# Mutations at the interface between a nanobody and human papillomavirus 4 E6

The target is protein E6 of human papillomavirus 4: MADGRPATLDDFCRRFDISFFDLRLTCIFCSHTVDLADLALFYLKKLSLVFRGNCYYACCSECLRLSALFEQENYFQCSIKAVHLEEIAQKKIKEICIRCICCLRLLDIVEKLDLLYSDETCYLIRGLWRGYCRNCIRKQ

The starting binder is a nanobody (VHH): QLQLVESGGGLVQAGGSLRLSCTASGSSMFMGWFRQGPGKEREFVAYIIGLNGRTYYADSVKGRFTISRDNAKNTLYLQMNSLKSEDTAVYYCAADGGVLSPEEVWGKGTRVTVSS

Computed backbone of the complex, before any changes:
């Protein structure tokens, strides 16, 4: 936590005095440069930079989708109906971080409430809750 | 709760070789090796990505160390060749979820001592 290395894109930009638009970060999975649109999505999804081999890496959106599938296949723990989520997590729904099972986007409060009121299923994967976001729910 | 158990450490002469093993109780997106030498901070050695098998190495070990994984056995290996005295350290196996879940799980470590 207090190791001095930035974990987020905005902290990285601030500490190295680099404009977001000048960022040149490589995807940890495919080694291609992550374009600005995908870096913006990386930032909005509040994902963590990876520091390996003295280099910082991000992740492009396509590899992120593939990694979501990998995590689902390898780290699935359980599924529950969303109506039980607050009791199990001991938190109110607005305080529970839920990511999309497909694209890993953070669900907003409206999407979380939709899970509750639509009798949707939530998935515990690698210790974190997943559910379908509004963009991915229709692609089933 | 992922558990990692290292083995294979020991005493070896400079120029020699050792193979470290790490048995995991399950799969992880990223698995790798770190080391901590006497009076030093823990440093990255190598890692392998579960998604595509890609490997990465610290500059100090490139060409001498090889990381590999046996997915059927959930076992991670570090082949260490041409060992130097500066490779003396406790070697730790680690696993994490990367950009999404950077929280690391660590093994207890295995000691490697390289003598002149």
């Amino acid at each position: 936590m207090a190791d001095g290395r930035p974990a987020t894109l905005d902290d990285f930009c601030r500490r190295f005095d680099i404009s977001f638009f000048d960022l040149r970060l490589t995807c940890i999975f495919c080694s291609h440069t992550v374009d600005l649109a995908d870096l913006a999505l990386f930032y909005l999804k509040k994902l963590s930079l990876v520091f390996r081999g003295n280099c910082y890496y991000a992740c492009c959106s396509e590899c992120l989708r593939l990694s979501a599938l990998f995590e689902q296949e390898n780290y699935f723990q359980c599924s529950i109906k969303a109506v039980h989520l607050e009791e199990i997590a001991q938190k109110k729904i607005k305080e529970i971080c839920i990511r999309c099972i497909c694209c890993l986007r953070l669900l907003d409060i409206v999407e979380k409430l939709d899970l509750l009121y639509s009798d949707e299923t939530c998935y515990l994967i690698r210790g974190l809750w997943r559910g379908y976001c509004r963009n991915c729910i229709r692609k089933q | 709760q992922l558990q990692l158990v290292e083995s294979g450490g020991g005493l070896v002469q400079a120029g020699g070789s050792l193979r470290l093993s790490c048995t995991a109780s399950g799969s992880s997106m990223f698995m790798g090796w770190f080391r901590q030498g006497p009076g030093k901070e823990r440093e990255f050695v190598a890692y392998i990505i579960g998604l595509n098998g890609r490997t990465y190495y610290a500059d100090s070990v490139k060409g001498r160390f090889t990381i590999s994984r046996d997915n059927a056995k959930n076992t991670l290996y570090l082949q260490m060749n041409s060992l130097k005295s500066e490779d003396t350290a406790v070697y730790y196996c680690a696993a994490d979820g990367g950009v999404l879940s950077p929280e690391e799980v660590w093994g207890k470590g295995t000691r490697v001592t390289v003598s002149s």

Residues are numbered sequentially along each chain, not by an antibody scheme. All structures and effects on binding are computational predictions, not measurements.

The site on E6 combines hydrophobic loop residues (I28, F29, L104), helical surfaces (F42, L66, F70, Y75) and strand residues (V50, R52), with further arginines in the loops. In the starting design, the first lead, binder M29, F30, I49 and L51 gather around target F29. Binder V99 pairs its backbone with target S48, and binder D96 forms a salt bridge with target R52.

## L100Q

Introducing L100Q gives a predicted decline in binding. Binder L100 rests against target L47, R99 and L104, whereas the glutamine variant cannot be placed reliably on E6. An amide may suit this patch less well, but without a dependable structure the cause is uncertain. Leucine stays.

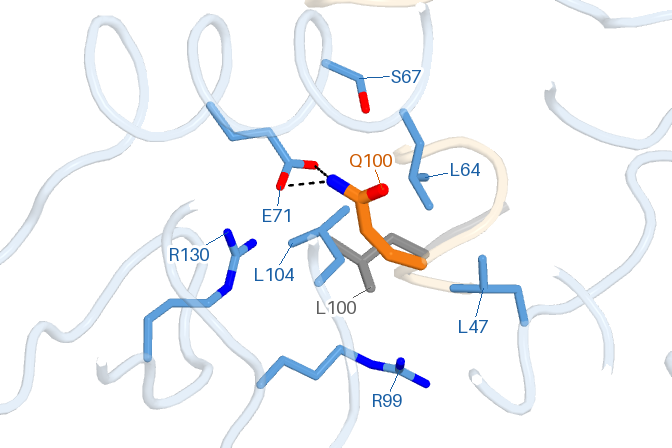
L100Q near target L47, R99 and L104, with the old side chain gray, the new one orange and target residues blue. Only one of the repeated predictions is pictured each time, with dashes for its possible hydrogen bonds; a bond that most other predictions lack is treated as absent in the text.

## N52L

Were the binder to take on N52L, the expected result would be weaker binding. Binder N52 hydrogen-bonds to the backbone of target F29, which a leucine side chain cannot do. Losing that bond may be why the variant has no well-defined position on E6. Asparagine is kept.

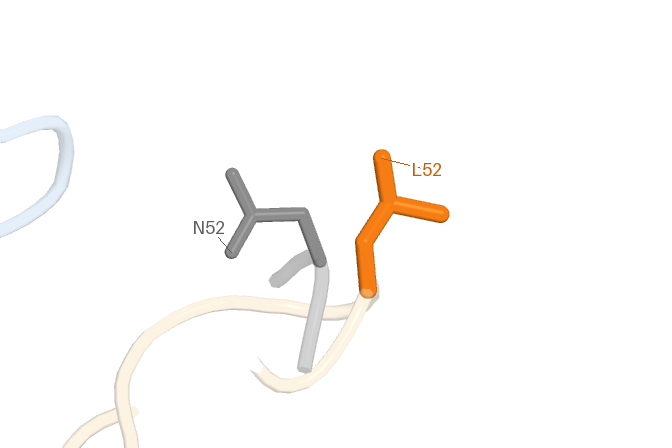
N52L, with the previous binder superimposed on the new pose.

## F30I

Predicted binding with F30I roughly holds. The ring of binder F30 lies against target I28 and F29, which the smaller isoleucine only grazes. Gains elsewhere, such as binder E104 meeting target R52, may offset the looser fit. The current lead retains phenylalanine.

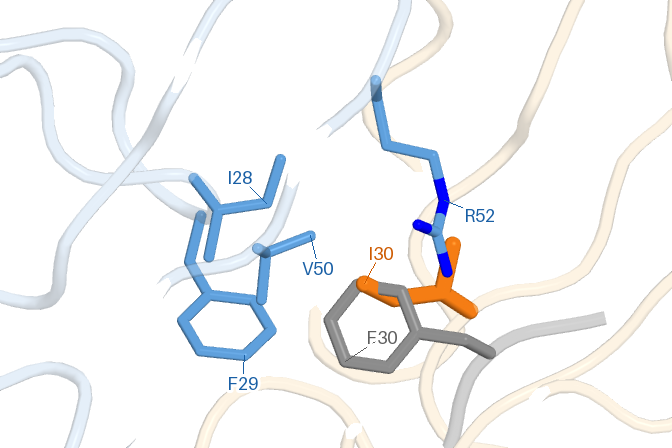
F30I beside target I28, F29, V50 and R52.

## L51M and V99L

If the binder is given L51M and V99L, it is predicted to bind far better. Methionine keeps the contacts of position 51 with target F29, L66 and F70 and adds S67. Binder L99 preserves valine's backbone hydrogen bond with target S48 and its packing against F42 and V50, while reaching further to F29 and C59.

Binder L100 loses target L47, but the longer side chains plausibly fill the space around target F29 more completely. This variant cannot divide the credit between them, and both enter the current lead.

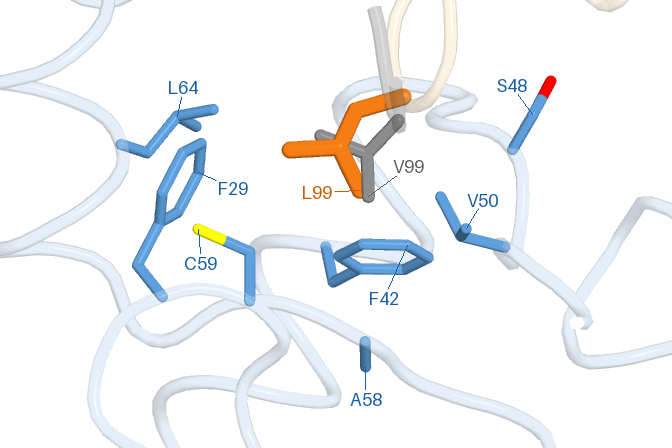
V99L among target F29, F42, S48, V50 and C59.

## M51I

Introducing M51I brings a large decline in predicted binding. Binder M51 spans target F29, L66, S67 and F70, while isoleucine yields no trustworthy arrangement of the complex. Both residues are hydrophobic, so shape is the likelier cause: isoleucine branches next to the backbone and lacks methionine's flexible reach. Methionine stays.

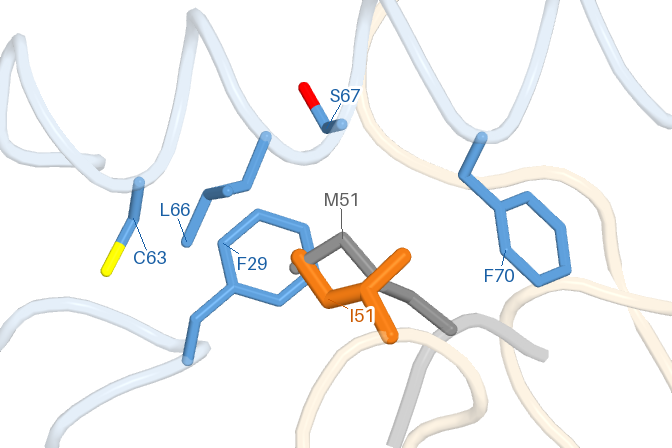
M51I with target F29, L66, S67 and F70.

## G50I

Were the binder to adopt G50I, the result would be an improvement in modelled binding. Binder G50 scarcely reaches target F70, whereas isoleucine lies against the ring, probably burying more nonpolar surface. Binder M29 also exchanges its packing against target S67 for Y75 and R126. The mutation is carried forward.

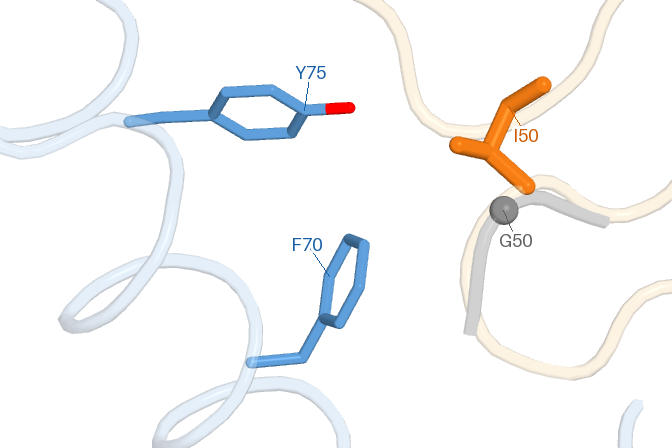
G50I beside target F70 and Y75.

## M51Y

Computed binding with M51Y worsens. Tyrosine meets the same target residues as methionine (F29, L66, S67 and F70). Elsewhere, binder M29 loses target R126 and binder S101 gains a hydrogen bond to it. These contacts do not explain the decline, though a rigid ring may fit less comfortably. The current lead is unchanged.

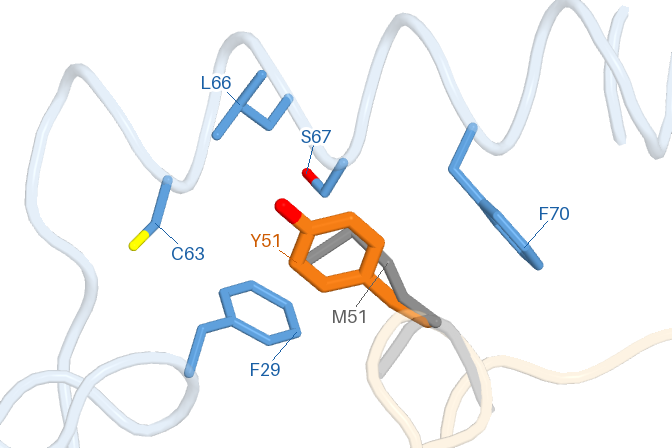
M51Y with target F29, L66, S67 and F70.

## S28F

Given S28F, the binder is expected to bind the target better. Binder residue 28 hydrogen-bonds to target Y75 through its backbone both before and after, and the ring acquires no clear packing partner. The contacts leave the gain unexplained, but F28 joins the current lead.

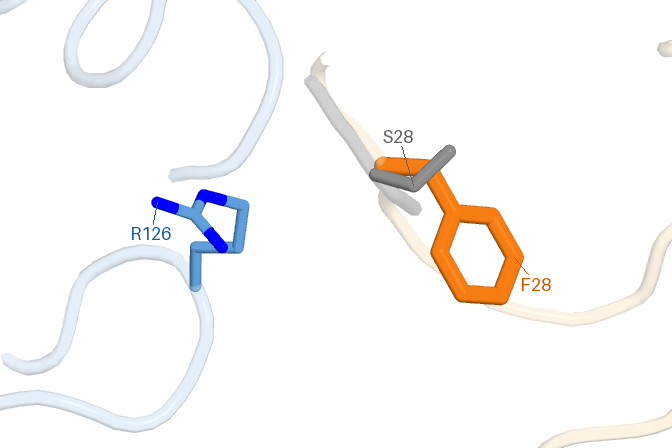
S28F near target R126.

## M51L

Introduce M51L and predicted binding declines. The restored leucine touches target F29, S67 and F70 but not L66, and binder F30 loses target V50. This reversal isolates half of the earlier double mutation and suggests that methionine contributes in its own right, at least in this background. It is retained.

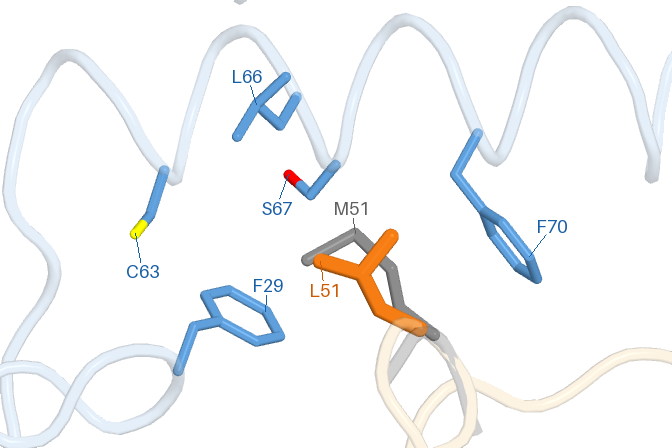
M51L with target F29, L66, S67 and F70.

## L100N

Were the binder to take on L100N, little change in binding would be expected. Binder L100 now lies against target R99, L104 and L128. Asparagine keeps R99, gives up the leucines and hydrogen-bonds to target R126, which may compensate.

An amide is therefore tolerable here. The contrast with L100Q could reflect either side-chain length or the mutations acquired since. The current lead keeps leucine.

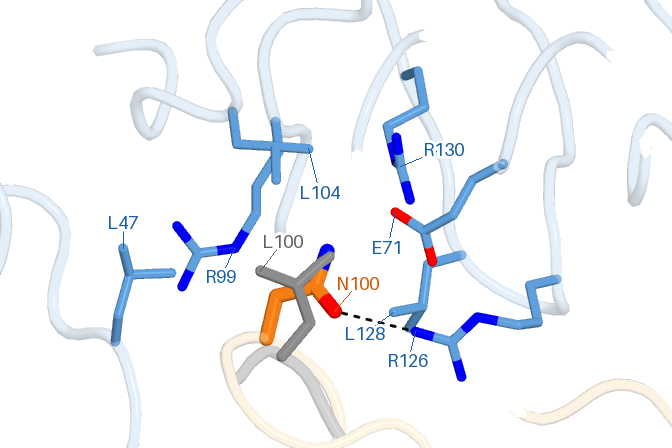
L100N among target R99, L104, R126 and L128.

## S27L

Modelled binding with S27L stays about level. Serine and leucine both contact target Y75 and R126, so the added bulk finds no new partner and appears to offer little. Serine remains.

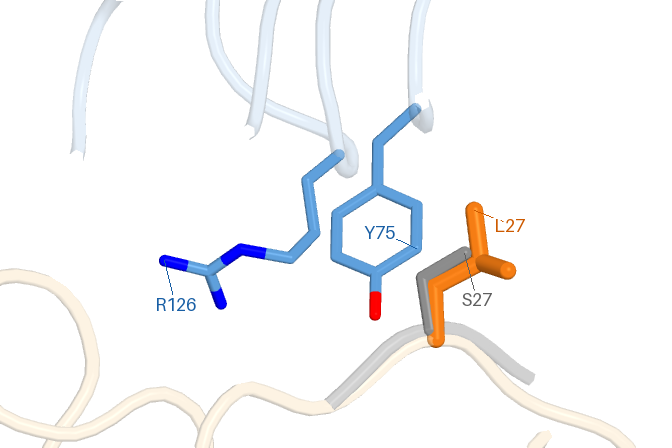
S27L beside target Y75 and R126.

## I49A and M51L

If the binder receives I49A and M51L, it is predicted to bind much as before. Alanine at binder position 49 keeps target F29 but loses I28, and binder L51 again misses target L66. Among other shifts, binder F44 gains packing against target R52, and binder N52 against target F29.

Since M51L alone is unfavorable, I49A may permit a compensating adjustment, although the contacts do not establish how. Neither mutation is adopted.

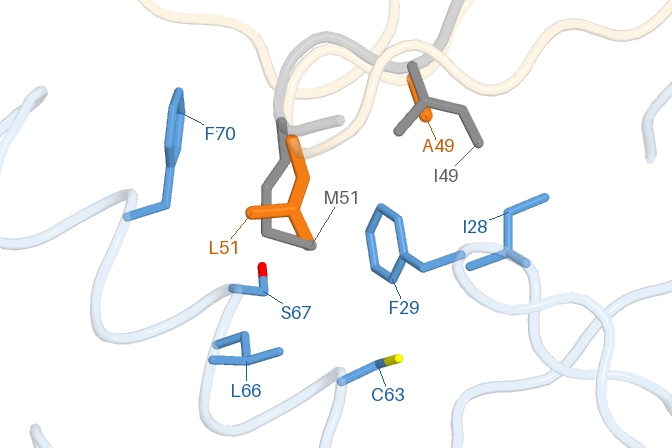
I49A and M51L with target I28, F29, L66 and F70.

## D96Q

Introducing D96Q produces a steep fall in computed binding. Binder D96 pairs its negative charge with target R52, and the glutamine variant has no reliable placement on E6. Glutamine can hydrogen-bond but is neutral and longer, which points to the salt bridge as an important anchor. Aspartate stays.

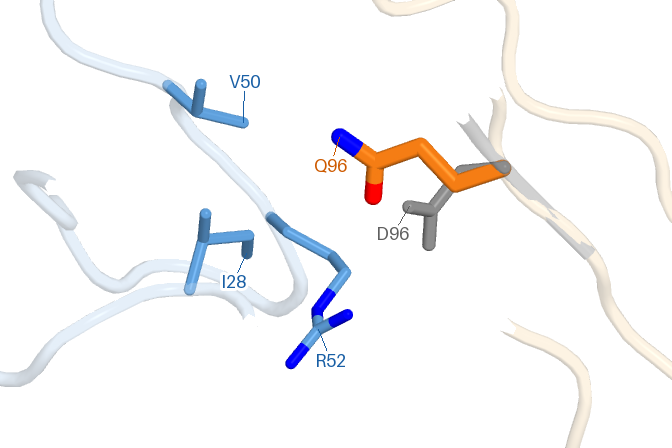
D96Q near target I28, V50 and R52, with the previous binder superimposed on the new pose.

## G98V

Were the binder to acquire G98V, the predicted result would be a large loss of binding. Binder G98 only brushes target S48 and V50. Valine packs against V50, but other contacts shift: binder F30 loses that same residue, and binder M51 loses target L66. The branched side chain may crowd its neighbors or strain the loop, and it is discarded.

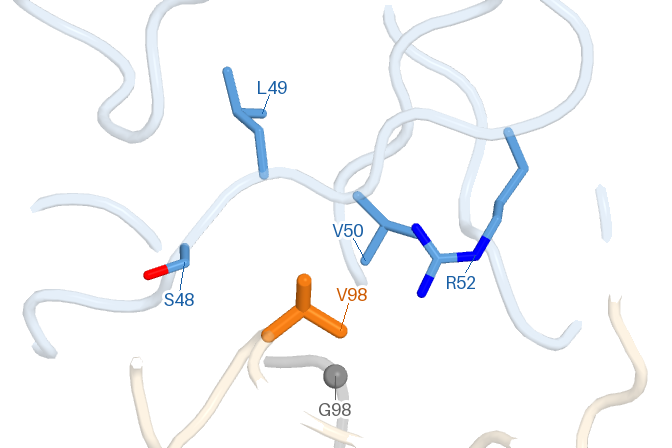
G98V beside target S48, V50 and R52.

## G98N

Predicted binding with G98N worsens. Asparagine packs against and hydrogen-bonds to target R126, while neighboring binder G97 loses its backbone bond to that arginine. Both a polar and a nonpolar replacement thus add contacts yet fare worse, suggesting that the loop depends on glycine's small size or backbone freedom. Glycine is kept.

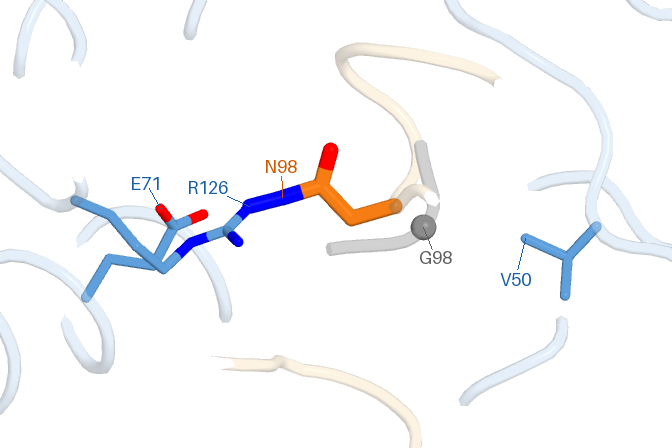
G98N with target V50, E71 and R126.

## Y47D

If the binder is given Y47D, it is expected to bind better. Binder Y47 rests on target I28 and R52; aspartate gives up I28 but stays against R52 and forms a salt bridge with it. Binder E104 also gains a salt bridge with target R5. Better charge complementarity plausibly outweighs the lost packing, which includes that of binder M51 against target L66. The mutation is adopted.

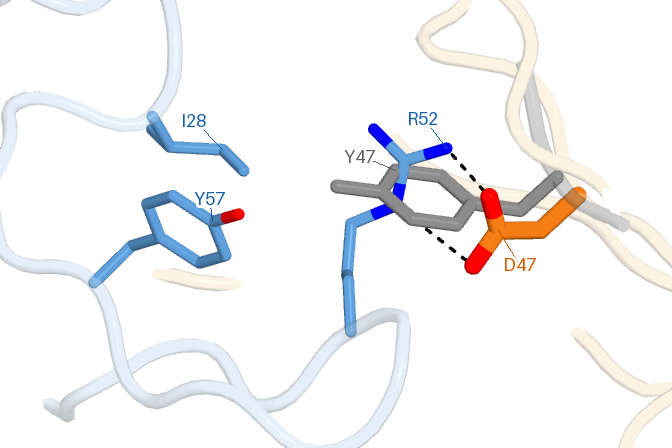
Y47D beside target I28, R52 and Y57.

## The design with S28F, Y47D, G50I, L51M and V99L

The best design overall has a confidently modelled interface and is predicted to bind far better than the starting nanobody. Its sequence is: QLQLVESGGGLVQAGGSLRLSCTASGSFMFMGWFRQGPGKEREFVADIIIMNGRTYYADSVKGRFTISRDNAKNTLYLQMNSLKSEDTAVYYCAADGGLLSPEEVWGKGTRVTVSS

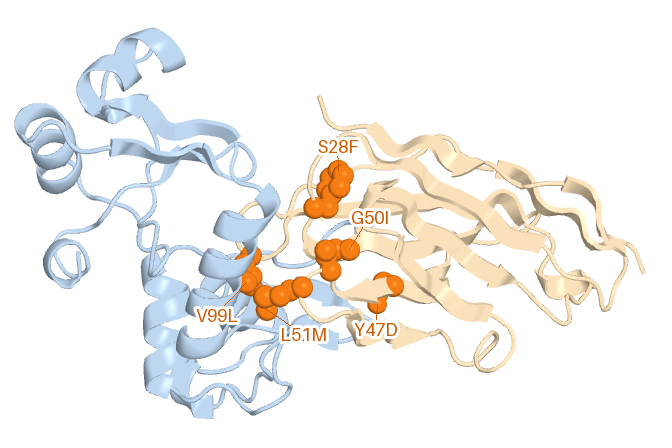
The final complex, with E6 pale blue, the binder pale orange and the mutated side chains as orange spheres.

The predictions favor a hydrophobic cover over target F29 and F70, with isoleucine at binder position 50 and flexible methionine at 51. Leucine at binder position 99 extends that cover across target F42, V50 and C59, although its benefit is never isolated. Phenylalanine is preferred to serine at binder position 28, for reasons that remain unclear.

Among polar contacts, the predictions favor aspartates at binder positions 47 and 96 facing target R52, and binder N52 bonded to the backbone of target F29. Binder positions 27 and 30 tolerate the aliphatic replacements tried, 49 accepts alanine alongside M51L, and 100 accepts asparagine, though glutamine fares worse there in the starting background.

The changes to avoid in the binder, on these predictions, are neutralizing D96, removing the hydrogen-bonding side chain of N52, replacing M51 alone with a branched or aromatic residue, and giving G98 a side chain.